# Redesigning a nanobody interface against a RelE/ParE family toxin

The target is a type II toxin-antitoxin system RelE/ParE family toxin from the Terrabacteria group.

Target sequence: MRYRIRFTAEAQREGNRLPGHVRQRILRLVEGQAADPYPTEAVELRDCPGFHRIRVDRRRLVYFVDEDAGIVWIIRTGLKHGPEFYQDLPSPG

Starting nanobody (the binder), numbered sequentially along the chain, as is the target: EVQLVESGGGLVQAGESLRLSCAASGSSIALSDVGWYRQPPGKQREGVAAIDIFGDAEYAESVKGRFAISKANAKNTVYLQMNSLRPEDTAVYYCKVENPPSDYWGQGTQVTVSS

In silico complex, binder last:
Amino acid sequence: MRYRIRFTAEAQREGNRLPGHVRQRILRLVEGQAADPYPTEAVELRDCPGFHRIRVDRRRLVYFVDEDAGIVWIIRTGLKHGPEFYQDLPSPG
Amino acid sequence: EVQLVESGGGLVQAGESLRLSCAASGSSIALSDVGWYRQPPGKQREGVAAIDIFGDAEYAESVKGRFAISKANAKNTVYLQMNSLRPEDTAVYYCKVENPPSDYWGQGTQVTVSS
């Protein structure tokens, strides 16, 4: 199955502030998620069940997968300075 | 916030071509899915073409093979190349940029194709 990749408004804002080469790295990564949304480097967040993250240097790609709609939602693409980075994630449905 | 300005519409003869442009400002559209919609006279607005963040395009059946959507991220602009135009392509054409949960729409540009 091929998933659609969509960026939320916040993920777009964060991603649009990235250097162009970093944004391209993120785009190549999420393109692979269209075929396999759970690469081995993805880790489910302990305090936010259903949400996963992938580390890209000091940045975190946070996402969740809507299996019924076939969509991978990219929630965050920003720098992680501390644990508060995860505190405002939307509640899973 | 994204502002969208369409241009390139006009009056043409059947069989001719037009190229529509949608210039975005206020934010980059590199991470947005984008598309073109049209509203024919007296009809509901309908999808025409869409291109995702990877550059993969989809088209309404009625325009396949005649229209081509593209996105130039360096110019923050979306294009619709419309070839072999027909009178039934007459409509106001709108671009849309997706920024979930919101969408942004341009003001529209009129395309009129005479027989």

The structures and binding effects below were all computed with a structure prediction model, not measured, and real binding may differ.

## A30M, D52Q and F54L

The first variant carried three substitutions in the starting nanobody, which served as the first reference. In CDR1, A30 had no steady contact with the target. In CDR2, D52 had none either, while F54 lay against the target's I5, L27, V30 and E31.

Annotation for the binder: A30M, D52Q and F54L together were predicted to make it bind the target far worse, so the reference was unchanged. M30 now reached the target's R23, Q24 and L27, L54 no longer touched V30, and Q52 still made no steady contact. The whole pose shifted, and S28 lost its backbone H-bond to the target's N16. The longer side chain at 30 may have disturbed the fit of CDR1, but the three changes cannot be separated.

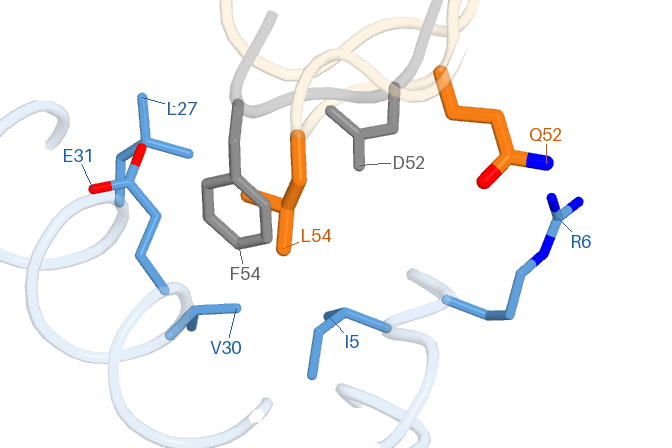
Close-up of F54L and D52Q, with the old side chains in gray, the new ones in orange and the target's I5, R6, L27, V30 and E31 in blue. Throughout, dashed lines are the polar contacts of just the one model drawn; the text goes by what most predictions agree on, which may be fewer bonds.

## S28Q

This variant changed one CDR1 residue. S28 gave a backbone H-bond to the target's N16 and rested against the same residue.

For the S28Q variant, the interface with the target was predicted to bind worse, and the reference stayed as it was. Q28 kept both contacts with N16, as a bond made by the backbone can survive a change of side chain. The visible loss was elsewhere: the binder's N99 no longer formed its H-bond to the target's Q12. That may account for the decline, though the link to position 28 is unclear.

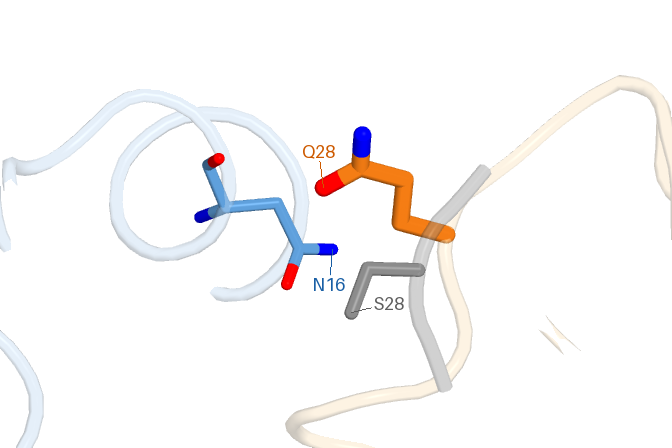
Close-up of S28Q beside the target's N16.

## S28Q, F54L and N99S

Here S28Q was combined with F54L in CDR2 and N99S in CDR3. In the reference, F54 covered the target's I5, L27, V30 and E31, and N99 touched A9 and held an H-bond to Q12.

Now, when it came to S28Q, F54L and N99S together, predicted binding to the target got better, and this variant became the new reference. L54 covered less, keeping only I5 and E31. S99 kept the H-bond to Q12 without touching A9. The binder's D33 now formed salt bridges with both R4 and R6 of the target, although E98 lost its own to R4. The stronger pairing at D33 is a plausible reason for the gain. S28Q alone had scored as a loss, so the benefit depended on F54L, N99S or the combination.

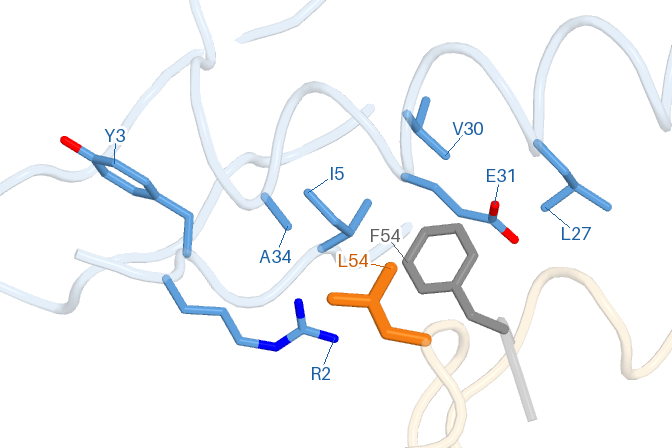
Close-up of F54L with the target's R2, Y3, I5, L27, V30, E31 and A34.

## A30P, D33T and I53V

The next variant changed two CDR1 residues and one in CDR2. A30 only grazed the target's L27, D33 held the salt bridges with R4 and R6, and I53 sat against I5 and F7.

For predicted binding to the target, this trio was severely harmful, and the reference was kept. T33 had only slight contact with I5 and R6, V53 touched F7 but not I5, and P30 made no steady contact. The H-bond from the binder's S27 to N16 also vanished. Threonine carries no charge, so the loss of both salt bridges probably contributed.

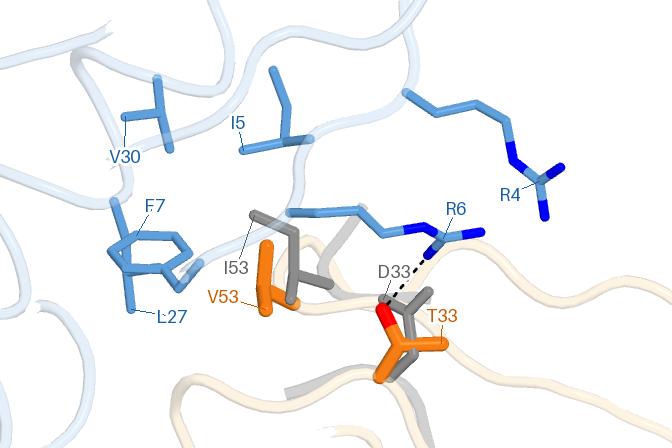
Close-up of I53V and D33T with the target's R4, I5, R6, F7, L27 and V30.

## D33R, D56G and S99R

This variant touched all three loops. D33 in CDR1 paired with the target's R4 and R6, D56 in CDR2 formed a salt bridge with R2, and S99 in CDR3 held its H-bond to Q12.

In silico, the variant's affinity declined sharply relative to the reference, which was retained. The model did not settle on a reliable pose, so no new contacts can be read. Charge offers a likely reason: D33R set a positive side chain where the target presents arginines, and D56G removed another negative one.

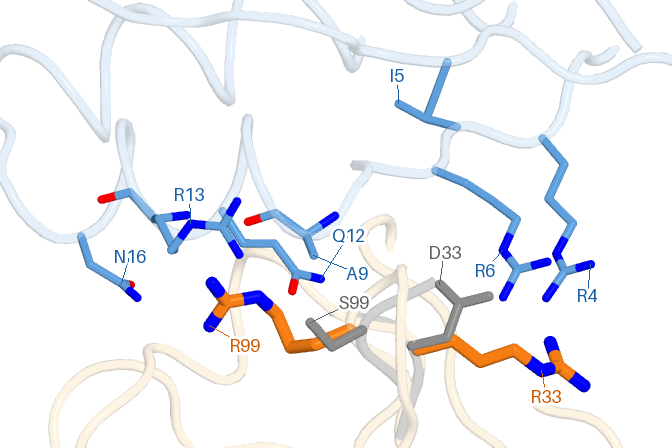
Close-up of D33R and S99R, laid onto the earlier design's pose, with the target's R4, I5, R6, A9, Q12, R13 and N16.

## S27E, A30E and I53F

Two CDR1 residues and one CDR2 residue changed here. S27 made an H-bond to the target's N16, A30 brushed L27, and I53 sat against I5 and F7.

S27E, A30E and I53F were predicted to render the binder far less potent at binding the target, and the reference stood. This happened despite new contacts: E30 formed a salt bridge with R23, and F53 spread over I5, F7, L27 and V30. E27, however, lost the bond to N16. The binder's D33 no longer paired with R6, nor D56 with R2, and L54 left I5. The added bulk may have displaced these neighbors.

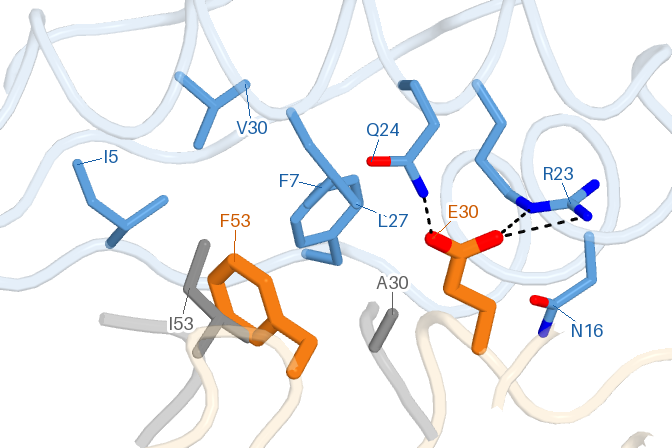
Close-up of I53F and A30E with the target's I5, F7, N16, R23, Q24, L27 and V30.

## A30W, S32E and D33S

All three substitutions fell in CDR1. A30 grazed the target's L27, S32 made an H-bond to Q12, and D33 held its salt bridges with R4 and R6.

Annotation for the binder: A30W, S32E and D33S were predicted to make it bind the target far worse, leaving the reference in place. W30 gained broad contact with G15, R23 and L27 and an H-bond to N16. E32 touched Q12 but lost the H-bond, and S33 made no steady contact. Losing the charge at 33 probably cost more than the tryptophan returned.

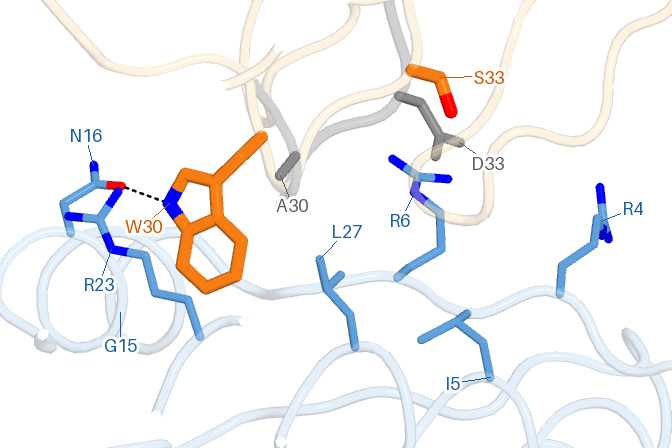
Close-up of A30W and D33S with the target's R4, I5, R6, G15, N16, R23 and L27.

## I53V

This variant isolated one CDR2 substitution seen earlier in a group. I53 rested against the target's I5 and F7.

For the I53V variant, the interface with the target was predicted to bind better, and V53 was carried into the new reference. It kept F7 but gave up I5, so the contacts do not explain the gain. At least the smaller side chain remained hydrophobic, which suits a phenylalanine neighbor.

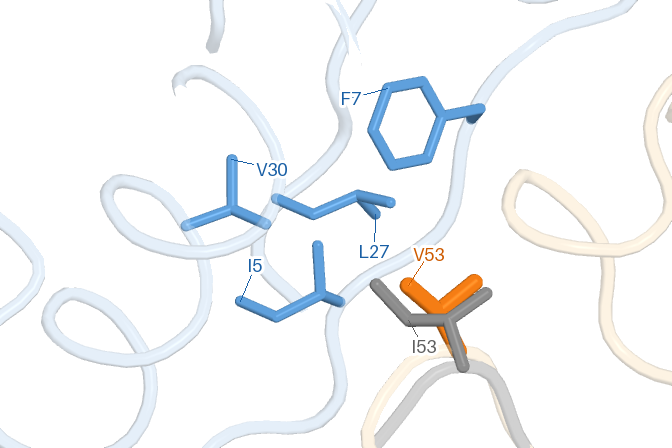
Close-up of I53V with the target's I5, F7, L27 and V30.

## A30S, V53A and L54D

One CDR1 and two CDR2 residues changed. A30 brushed the target's L27, V53 lay on F7, and L54 covered I5 and E31.

Now, when it came to A30S, V53A and L54D, predicted binding to the target got far worse, and the reference did not change. No dependable pose emerged, so the contacts cannot be compared. L54D is a likely contributor, since it set a negative charge near the hydrophobic I5 and the negative E31.

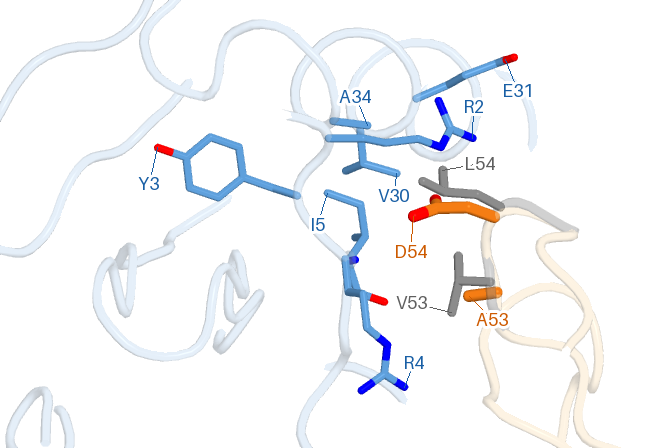
Close-up of L54D and V53A, laid onto the earlier design's pose, with the target's R2, Y3, R4, I5, V30, E31 and A34.

## P100I

This single substitution was in CDR3. P100 shared a backbone-to-backbone H-bond with the target's A9 and sat against W73.

For predicted binding to the target, P100I was severely harmful, and P100 was kept. I100 still touched W73, but the bond with A9 was gone, as were the H-bonds to Q12 from the binder's E98 and S99. Proline restricts the backbone more than isoleucine does, so its loss may have let CDR3 drift from this path.

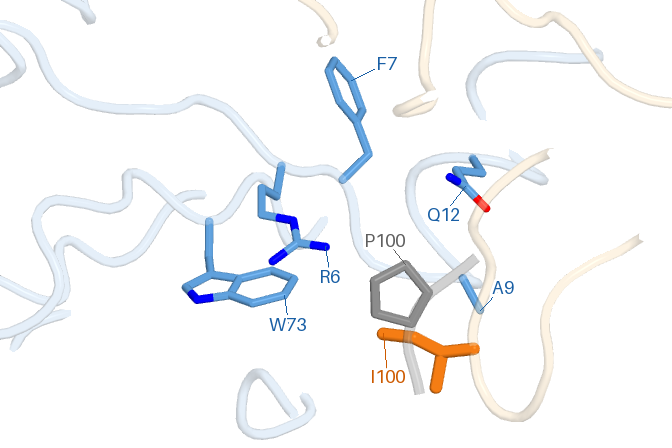
Close-up of P100I with the target's R6, F7, A9, Q12 and W73.

## Q28I, S32Y and S99D

Two CDR1 residues and one CDR3 residue changed. Q28 gave a backbone H-bond to the target's N16 and lay against N16 and R23, while S32 and S99 each made an H-bond to Q12.

In silico, this variant's affinity declined steeply relative to the reference, which remained in use. Without a trustworthy pose, the result cannot be traced to any one change. One possible factor is that isoleucine at 28 lacks the polar group that suited this polar patch.

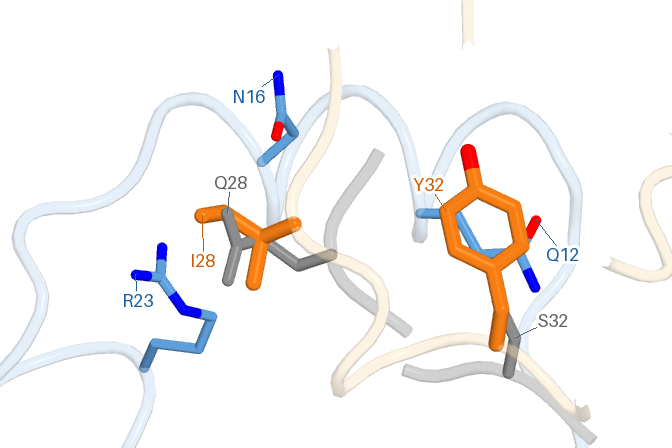
Close-up of Q28I and S32Y with the target's Q12, N16 and R23.

## S32Y, D52Q and S102R

S32Y and D52Q, each seen before in other company, were joined by S102R in CDR3. S32 made an H-bond to the target's Q12, D52 barely met R4, and S102 had no steady contact.

S32Y, D52Q and S102R were predicted to render the binder more potent at binding the target, and all three entered the new reference. Y32 rested on Q12 and made an H-bond to N16, Q52 lay against R4, and R102 still touched nothing steadily. Tyrosine's size and polarity may have helped by spanning both residues, but the three effects were not isolated.

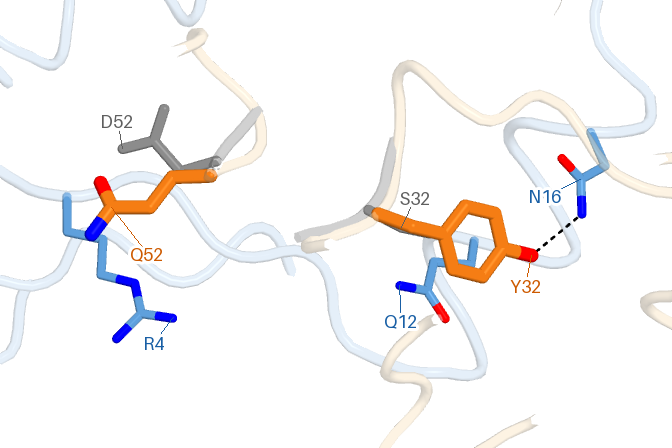
Close-up of S32Y and D52Q with the target's R4, Q12 and N16.

## Y32L, Q52E and P100W

This variant changed one residue in each loop. Y32 touched the target's Q12 and bonded to N16, Q52 lay against R4, and P100 now had only light contact with R6 and A9.

Annotation for the binder: Y32L, Q52E and P100W were predicted to make it bind the target far worse, and the reference held. E52 gained a salt bridge with R4, and W100 lay against A9. L32 kept Q12 but could not bond to N16, and the backbone H-bonds to Q12 from the binder's L31 and E98 disappeared. The bulk of W100 may have disturbed CDR3.

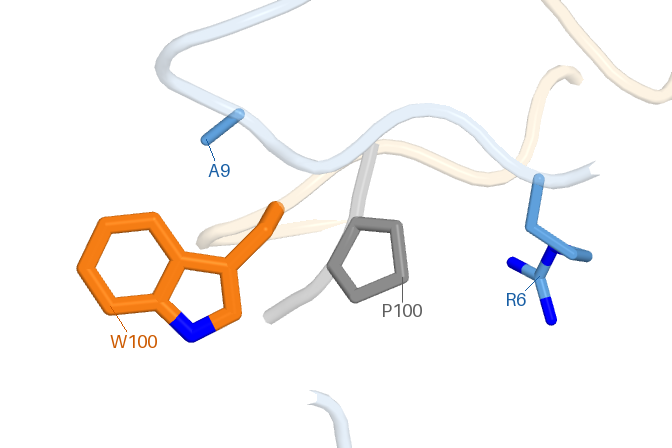
Close-up of P100W with the target's R6 and A9.

## A30Y

Here position 30 in CDR1 was tested alone. A30 only brushed the target's L27.

For the A30Y variant, the interface with the target was predicted to bind far worse, so A30 stayed. Y30 itself gained contacts: its side chain made an H-bond to the backbone of G15 and covered R23 and L27. Meanwhile, the binder's L31 and Q28 both left R23, and Y32 lost its H-bond to N16. The large ring probably crowded out its neighbors.

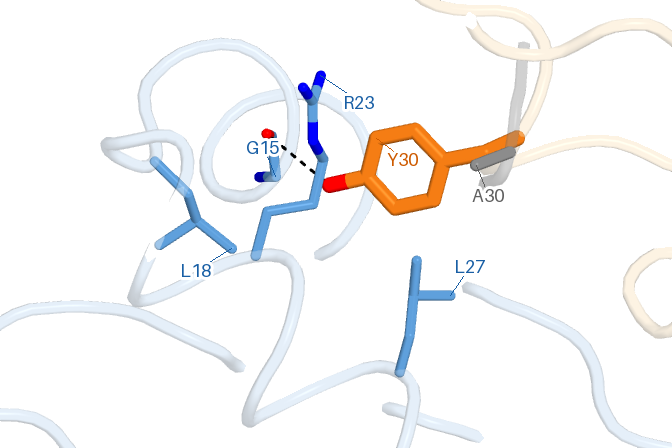
Close-up of A30Y with the target's G15, L18, R23 and L27.

## Y32T, D33W and S99N

Two CDR1 residues and one CDR3 residue changed. Y32 touched the target's Q12 and bonded to N16, D33 paired with R4 and R6, and S99 made its H-bond to Q12.

Now, when it came to Y32T, D33W and S99N, predicted binding to the target got far worse, and the reference was kept. T32 and N99 had only faint contact, and W33 lay on R6 without a salt bridge. A new one between the binder's E58 and R4 did not make up for this. Tryptophan has no negative charge to offer the arginines, a probable part of the loss.

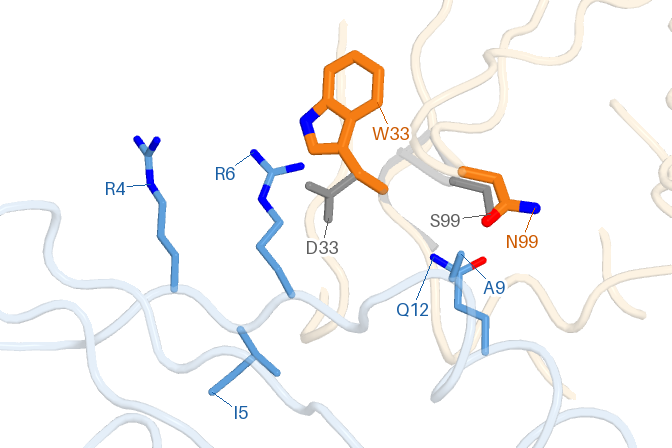
Close-up of D33W and S99N with the target's R4, I5, R6, A9 and Q12.

## L31F

This variant changed L31, at the center of the CDR1 contact. L31 lay against the target's F7, Q12, G15, N16 and R23 and gave a backbone H-bond to Q12.

For predicted binding to the target, L31F was inconsequential, and the reference kept L31. F31 retained the backbone bond and contact with F7, G15 and R23, gaining L27 while leaving Q12 and N16. Both side chains are hydrophobic, which may be why they were interchangeable.

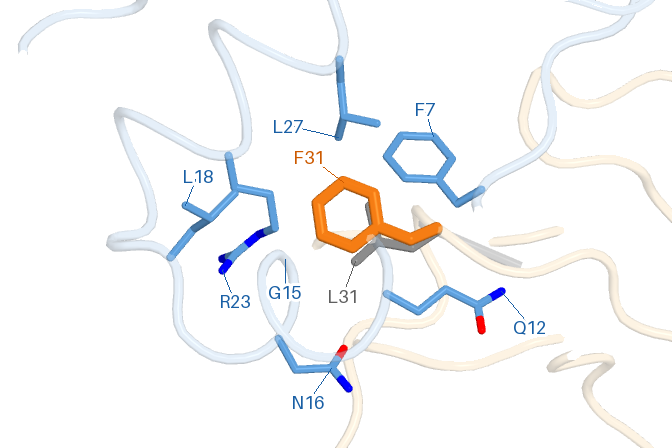
Close-up of L31F with the target's F7, Q12, G15, N16, L18, R23 and L27.

## The final design

The best design was therefore the reference that went into the L31F comparison. It carried S28Q, S32Y, D52Q, I53V, F54L, N99S and S102R, and was predicted to bind far better than the starting nanobody.

Final sequence: EVQLVESGGGLVQAGESLRLSCAASGSQIALYDVGWYRQPPGKQREGVAAIQVLGDAEYAESVKGRFAISKANAKNTVYLQMNSLRPEDTAVYYCKVESPPRDYWGQGTQVTVSS

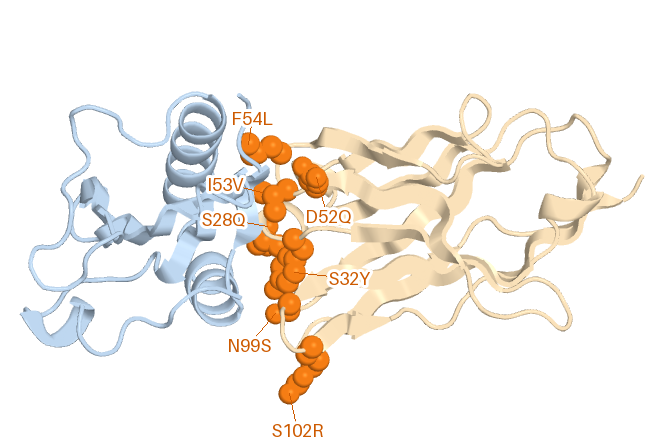
The whole final complex, with the target in pale blue, the binder in pale orange and the side chains that differ from the start as orange spheres.

## What this target wants from a binder

The predictions favored negative charge facing the target's arginines. D33 was the clearest case: every variant that replaced it lost badly, though always alongside other changes. D56 and E98 also paired with arginines, but D56 was replaced only once, in a group, and E98 never was.

Hydrophobic side chains suited the center. At 31, leucine and phenylalanine were equivalent. At 53, valine beat isoleucine in a direct comparison. Leucine at 54 belonged to one improving group and one failing group, so its support is weaker.

Around the target's Q12 and N16, polar groups were favored: tyrosine at 32 and serine at 99, both judged only in combinations. Glutamine at 28 hurt alone yet was part of a group that helped, so its value seems to depend on context. Glutamine at 52 also had mixed company.

The predictions favored leaving A30 and P100 alone. All six replacements at 30 came with large losses, and tyrosine did so by itself, even while adding contacts. P100I was likewise damaging alone. The things to avoid, then, are bulk at 30, loss of the proline at 100, and loss or reversal of the charge at 33. More contact at one residue was no guarantee of a better predicted interface.